User: The target is a PAS domain-containing protein from Halomonas.

Target sequence: MLESLPNVAVQGYDRNRRVIYWNAESTRLYGYQAEEAAGRYLEELIIPETMQAQVIQDHTAWLRVGKVIPPGRLVLQEWRGHPVPVYSYHVMLDEFTKDPVMFCVDVRLDTIEAEQ

Starting binder: METRAERNERLYRAIVRKLKEYDPEFTAESGGKSLRELLRESIESGDPSIFEAIAEAVREAFQ

Here is the predicted structure of the unmutated complex.
Amino acid sequence: MLESLPNVAVQGYDRNRRVIYWNAESTRLYGYQAEEAAGRYLEELIIPETMQAQVIQDHTAWLRVGKVIPPGRLVLQEWRGHPVPVYSYHVMLDEFTKDPVMFCVDVRLDTIEAEQ
Amino acid sequence: METRAERNERLYRAIVRKLKEYDPEFTAESGGKSLRELLRESIESGDPSIFEAIAEAVREAFQ
């Protein structure tokens, strides 16, 4: 039985959107082990092809001018390409330095809404 | 020198601490108000403050 601890997937991406942190819930949610995900690009792992250009643009704008990516409902993808509906919140650390890191905090919507 | 497991544990502890500050009824144990309940309340109400508490935990764990 899966642990009932926080269903909070957390990933960290460097200035080039390469994975530098990937917690256990991210593996449960998206199917990549931390070792598989490390160093790979955000947009190539969990972002559907149709969204990739926009995600790159949004991340670049955040780094360049501080345009925060708003939190919200997204449909991302797991390792086999199947849709994963999430609520996603973004945290930028060391903004406007040489080593900014964007952390994504994702929760799977169907587990959150299942209690109805 | 910090291992991946140590970072994961530091993040976990930071999240639990911030959630207890956010809502004193929260508990990581069964029988109390769960993180799942806090997240559901946030999404239904449109109030992102739980995510702000989690963001503070991320900042603390990774500074």
């Amino acid at each position: 039985m899966l642990e009932s601890l926080p269903n909070v997937a957390v990933q960290g991406y460097d200035r080039n959107r390469r994975v530098i942190y990937w917690n256990a819930e991210s593996t449960r949610l998206y199917g990549y082990q931390a070792e598989e995900a490390a160093g790979r690009y955000l947009e190539e792992l969990i972002i559907p092809e149709t969204m990739q250009a926009q995600v790159i643009q949004d991340h670049t704008a955040w780094l360049r001018v501080g345009k925060v990516i708003p939190p919200g409902r997204l449909v991302l993808q797991e390792w086999r390409g199947h849709p994963v509906p999430v609520y996603s919140y973004h945290v930028m650390l060391d903004e406007f330095t040489k080593d900014p890191v964007m952390f994504c905090v994702d929760v799977r919507l169907d587990t959150i809404e299942a209690e109805q | 020198m910090e291992t991946r497991a140590e970072r994961n544990e530091r993040l976990y502890r930071a999240i639990v601490r911030k959630l207890k500050e956010y809502d004193p009824e929260f508990t990581a144990e069964s029988g109390g108000k769960s993180l799942r309940e806090l997240l559901r309340e946030s999404i239904e109400s449109g109030d992102p403050s739980i995510f702000e508490a989690i963001a503070e935990a991320v900042r603390e764990a990774f500074q």

Model: All structures and binding effects here are computed, not measured.

User: How would you rate L35N with F62A as a change to the binder?

Model: Very harmful, the predictions say. L35 in helix 2 packs against target P6 and V8, and F62 in helix 3 against target Y21 and F103. The mutant has no reliable pose, plausibly because both nonpolar contacts are weakened. The starting binder remains the template, the best design so far.

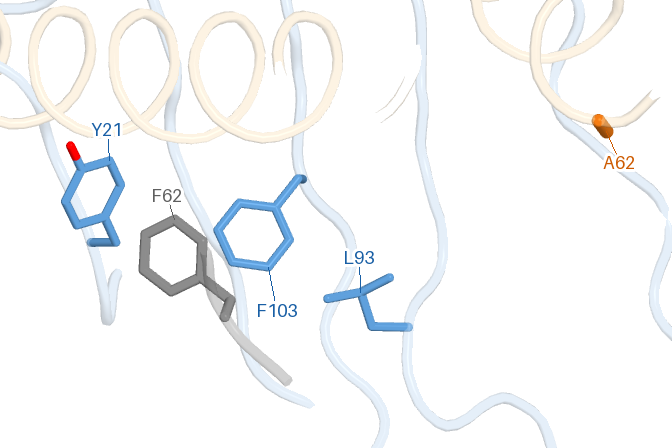
F62A overlaid on the template's pose near target Y21, L93 and F103, with the old side chain gray, the new one orange and target residues blue. Here and below, any dashes link polar atoms that lie close in one sampled model; the text goes by what most predictions agree on, which may be fewer bonds.

User: Is binding impaired by L35Y with F62K?

Model: Yes, severely, as modelled. Again no convincing pose emerges. Tyrosine may be too bulky for the leucine's place, and lysine brings a charge to an aromatic patch, though either could be responsible.

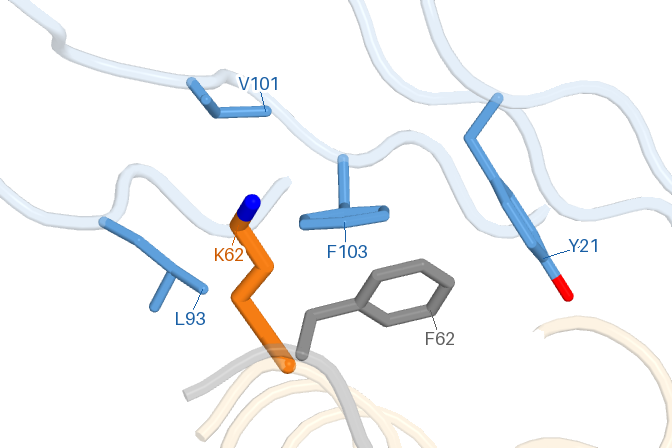
F62K beside target Y21, L93, V101 and F103.

User: True or false: with L11R and F51R, the binder binds less well than the template.

Model: True, it is predicted to bind far less well. L11 in helix 1 rests on target V10 and Y21, while F51 in helix 3 covers target Y87, Y89 and V107. The complex becomes too uncertain to read, probably because charged arginines suit these hydrophobic strands poorly.

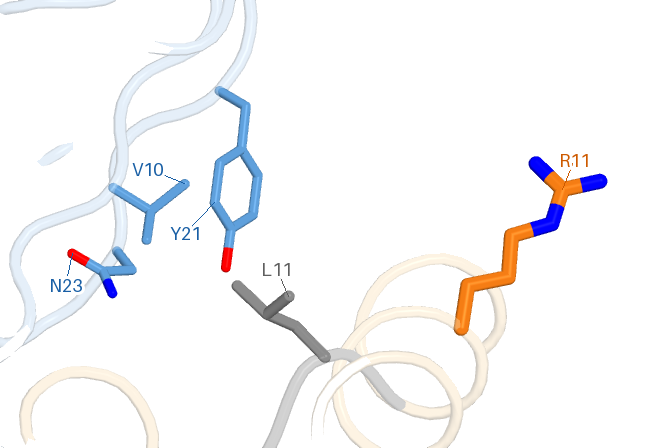
L11R overlaid on the template's pose near target V10, Y21 and N23.

User: How do R4E and N8D rate?

Model: Highly beneficial, by prediction, and this design becomes the template. Both sit in helix 1. R4 packs only on target A34, whereas E4 also reaches target Y21 and hydrogen-bonds to the W22 backbone. D8 keeps the asparagine's hydrogen bond to target Y21, adds one to the A24 backbone and packs on N23. Carboxylates are good acceptors for backbone NH groups, which may explain the gain. Binder R7 also gains a hydrogen bond to the target I20 backbone.

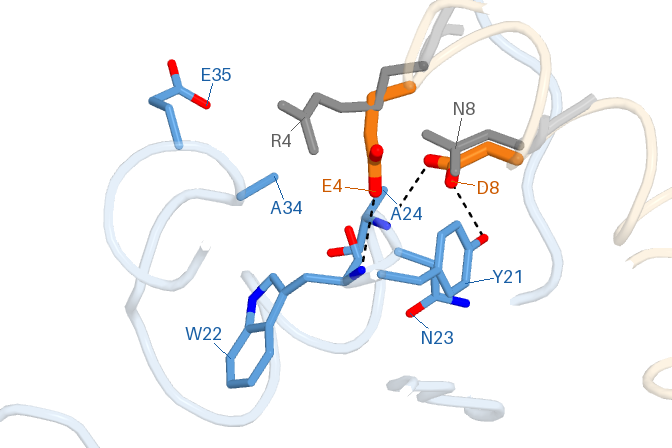
N8D and R4E with target Y21, W22, N23, A24, A34 and E35.

User: Do I15Y and V58Y impair binding?

Model: Yes, the computed loss is large. Position 15 in helix 1 touches target L5 either way. In helix 3, V58 packs on target F103, but Y58 reaches over to V10 and Y21 and hydrogen-bonds to N23. Binder D8 loses its hydrogen bond to target Y21 and its contact with N23, so the new ring may be crowding it out.

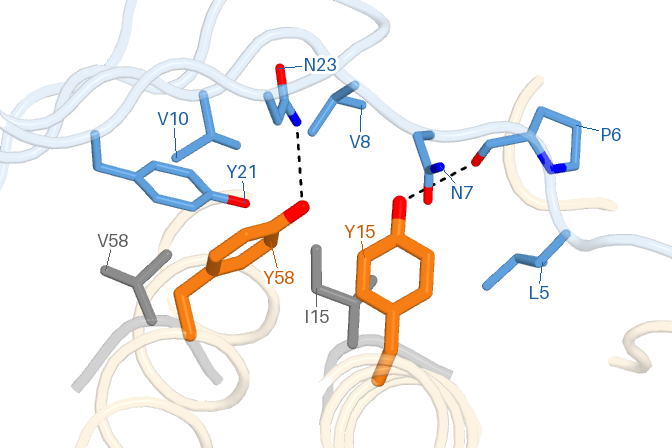
V58Y and I15Y among target L5, P6, N7, V8, V10, Y21 and N23.

User: True or false: R36Q with E52N weakens binding.

Model: True, weaker binding is expected. R36 in helix 2 and E52 in helix 3 only graze the target. Q36 packs on target E115 and N52 hydrogen-bonds to target Y89, but binder R7 loses its bond to target I20 and binder I43 leaves target L109. The new peripheral contacts apparently don't compensate.

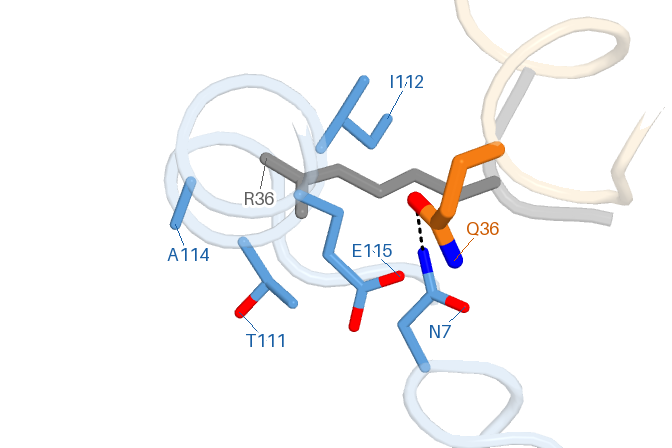
R36Q near target N7, T111, I112, A114 and E115.

User: What is your rating for L11F with R36V?

Model: Very harmful, going by the model. F11 keeps target Y21 but trades V10 for F103, while V36 stays as marginal as the arginine. Binder F62 shifts off target Y21 toward I20 and V101, suggesting that the new ring competes for its space.

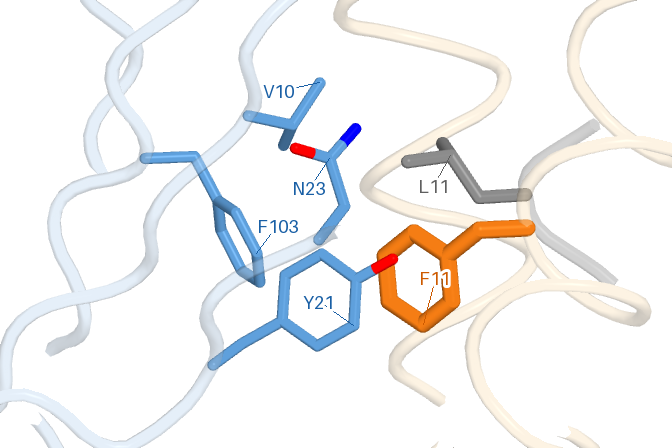
L11F with target V10, Y21, N23 and F103.

User: Does binding suffer with D8N and L39I?

Model: Yes, greatly, in the prediction. N8 still hydrogen-bonds to target Y21 but loses N23 and the A24 backbone. In helix 2, L39 spans target V107 and I112, while I39 reaches only V107. Both the carboxylate and the leucine's shape may matter, and this pair can't separate them.

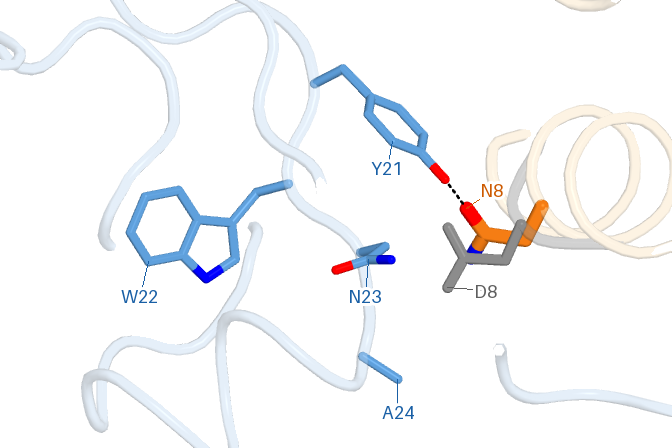
D8N beside target Y21, W22, N23 and A24.

User: True or false: E4R with F62A binds less well than the template.

Model: True, far less well, as computed. The mutations remove the glutamate that bonds to target W22 and the ring that covers target Y21 and F103, and no dependable pose remains. The starting binder has a pose with R4, so F62A is the likelier cause.

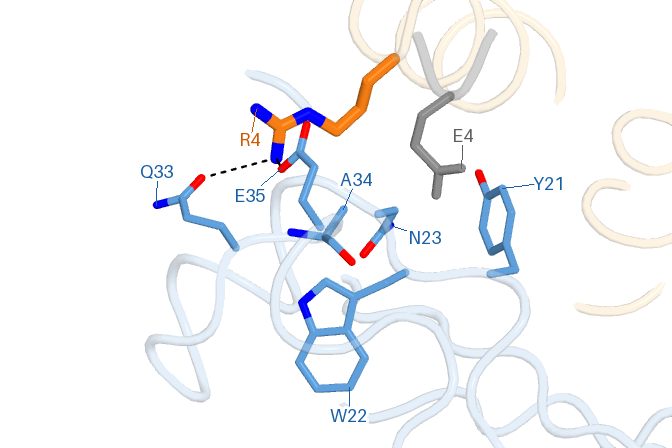
E4R near target Y21, W22, N23, Q33, A34 and E35.

User: Rate Y12M with E52H.

Model: Most likely very harmful. Y12 in helix 1 lies along target E3, S4 and L5, but M12 touches only L5. H52, like the glutamate, just brushes target Y89. The broad ring seems to cover this loop better than a slender methionine.

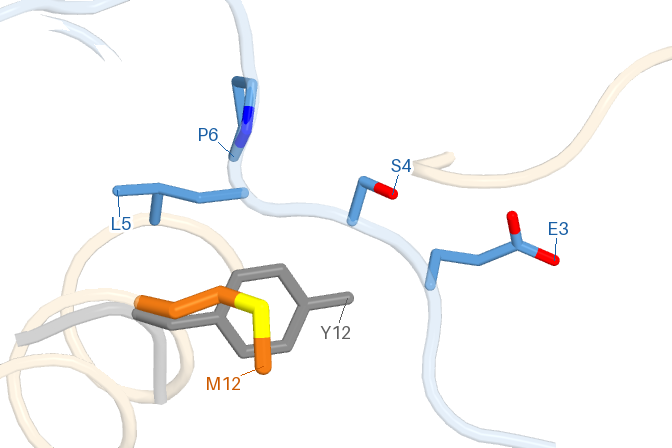
Y12M against target E3, S4, L5 and P6.

User: Is binding impaired by R7M with V58I?

Model: Not at all; it is predicted to improve, making this the new template. M7 in helix 1 still packs on target Y21, though the arginine's bond to I20 goes. I58 stays on target F103 with an extra carbon, and binder I43 gains target V107. A snugger nonpolar fit is plausible, but binder A55 and R59 lose packing, so the contacts don't fully explain the gain.

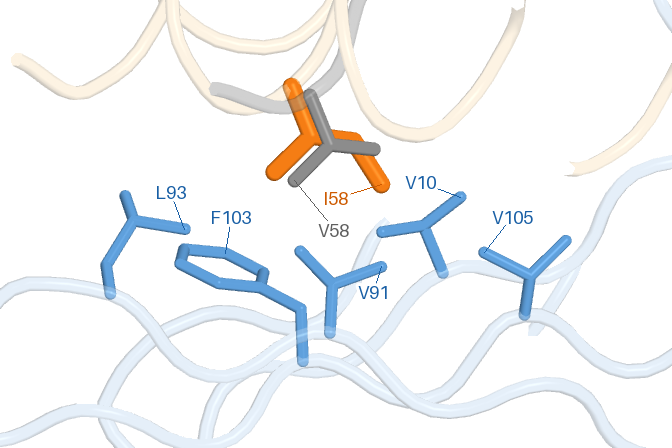
V58I among target V10, V91, L93, F103 and V105.

User: True or false: Y12P with R40K lowers affinity.

Model: True, predicted affinity drops. P12 keeps target L5 but loses S4, and proline tends to distort a helix. In helix 2, K40 still packs on target I112 but lacks the arginine's salt bridge to E115. Either loss could contribute.

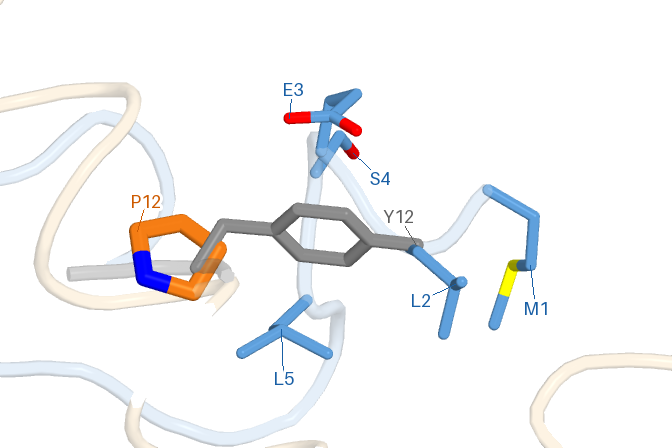
Y12P beside target M1, L2, E3, S4 and L5.

User: How would you rate A14L with S34G?

Model: Neutral, most likely, so the template stays. Neither position 14 in helix 1 nor position 34 in helix 2 holds a steady contact with the target, before or after, which fits the lack of a clear effect.

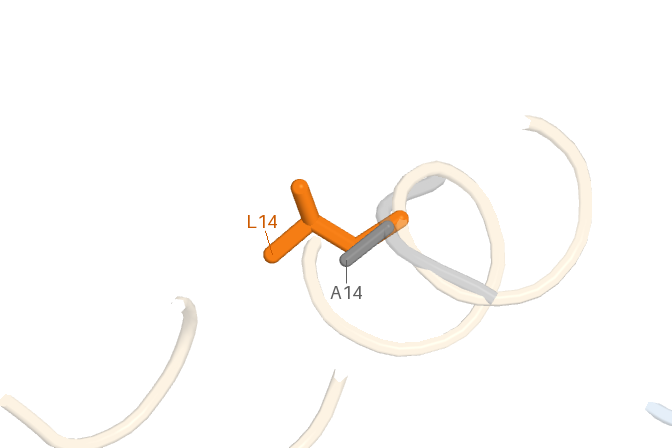
A14L, with no target residue close enough to draw.

User: Do D8Q and L11Q hurt binding?

Model: Yes, heavily, according to the model. Q8 packs on target L2 and Y21 but gives up the aspartate's hydrogen bonds. Q11 hydrogen-bonds to target Y21 but leaves V10, and binder E4 loses its hold on target Y21, W22 and A34. The long polar side chains appear to unseat the start of helix 1.

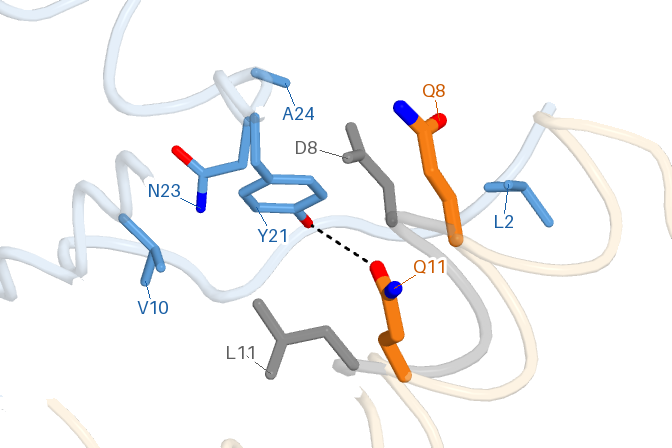
D8Q and L11Q with target L2, V10, Y21, N23 and A24.

User: True or false: with K18Y and I50V, the binder no longer binds as well.

Model: False; it is expected to bind better, and both mutations join the template. Position 18 in helix 1 and position 50 in helix 3 make no lasting target contact in either form. Binder R59 regains target V91, but it also does so in the neutral A14L and S34G design. The contacts leave this gain unexplained, though better packing within the binder is possible.

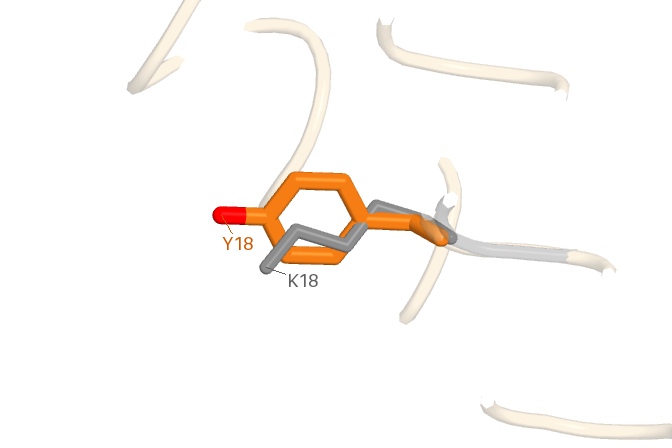
K18Y, with no target residue within drawing range.

User: And your rating for I43D with F62A?

Model: Very harmful, as predicted. I43 in helix 2 nestles against target Y87, V107 and L109, where aspartate would put a charge on a greasy surface. No trustworthy pose is found, but that holds for every design with F62A, so the cost of I43D itself is unknown.

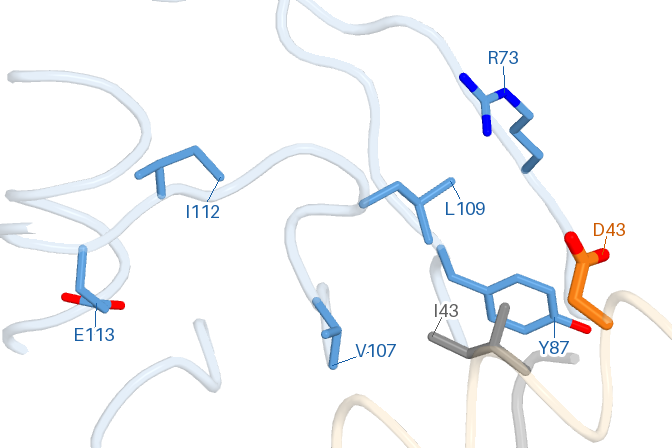
I43D near target R73, Y87, V107, L109, I112 and E113.

User: Is binding impaired by F51Y with I54V?

Model: Yes, the modelled loss is large. Y51 keeps target Y87 and Y89 but loses V105 and V107, while the smaller V54, also in helix 3, still touches target V105. Binder L35, L39 and I43 lose packing too. An added hydroxyl and a missing carbon may be enough to disturb this close-fitting hydrophobic cluster.

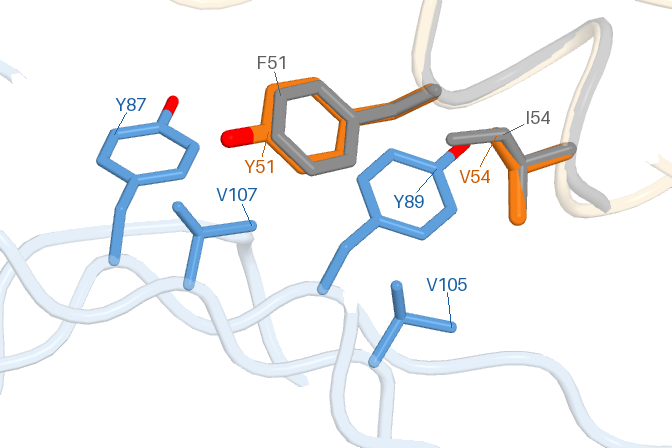
F51Y and I54V against target Y87, Y89, V105 and V107.

User: True or false: L11F with E52Q binds less well than the template.

Model: True, by prediction. This time F11 keeps target V10 and loses Y21, while Q52 stays at the fringe of target Y89. Binder E4 loses target W22 and A34, and binder D8 loses target N23. In neither L11F design does the ring bridge target V10 and Y21 as leucine does.

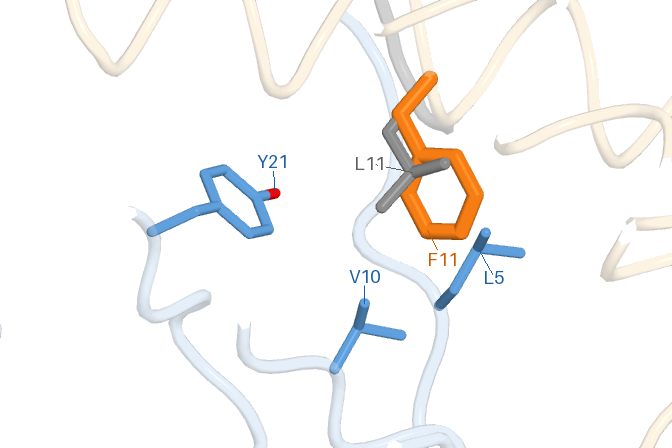
L11F beside target L5, V10 and Y21.

User: Rate L35I with E52L.

Model: Very harmful, the computation suggests. I35 keeps target V8 but exchanges L5 for P6, and L52 hardly meets target Y89. Such small shifts don't explain so large a loss. Isoleucine's branching near the backbone might fit poorly, or leucine might be left exposed at 52.

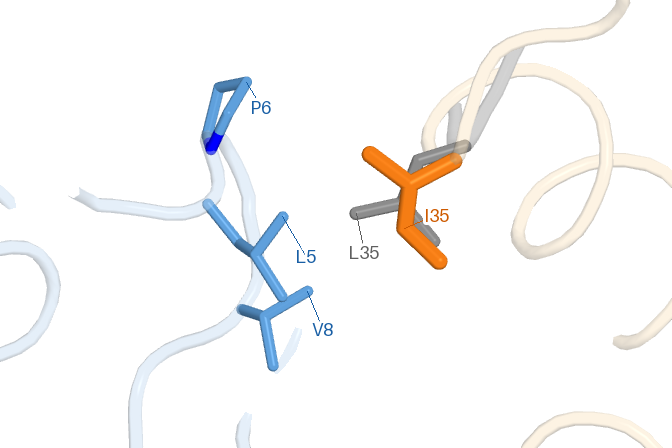
L35I with target L5, P6 and V8.

User: Which design is best overall?

Model: The one carrying R4E, R7M, N8D, K18Y, I50V and V58I. It has a confident modelled interface and is predicted to bind far better than the starting binder.

Final binder: METEAEMDERLYRAIVRYLKEYDPEFTAESGGKSLRELLRESIESGDPSVFEAIAEAIREAFQ

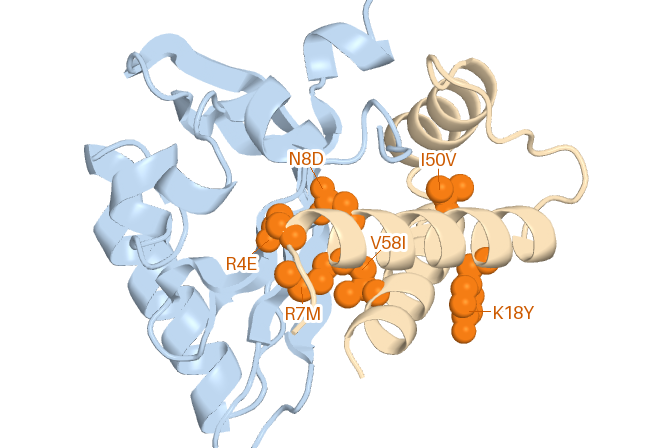
The whole final complex, with the target pale blue, the binder pale orange and side chains that differ from the start as orange spheres.

User: What does this target want from a binder?

Model: The predictions favor a close hydrophobic fit over the target's strands, with an acidic anchor beside it. Mutations come in pairs throughout, so single-position preferences are inferences.

In helix 1, the favored anchor is E4 and D8, hydrogen-bonding to the target backbone at W22 and A24 and to Y21. Binder M7 packs on target Y21, L11 bridges target V10 and Y21, and the ring of Y12 covers target E3 to L5.

In helix 2, the preference is for aliphatic side chains: L35 on target L5 and V8, L39 on target V107 and I112, and I43 on target Y87, V107 and L109. In helix 3, it is for phenylalanine at 51, over target Y87, Y89, V105 and V107, and at 62, over target Y21 and F103. Between them, isoleucines at 54 and 58 meet target V105 and F103.

The predictions argue against charged or polar residues at the hydrophobic positions, extra bulk at 11 or 58, and replacing D8, Y12 or F62. Even conservative swaps such as L35I, L39I and F51Y appear only in designs with much weaker predicted binding.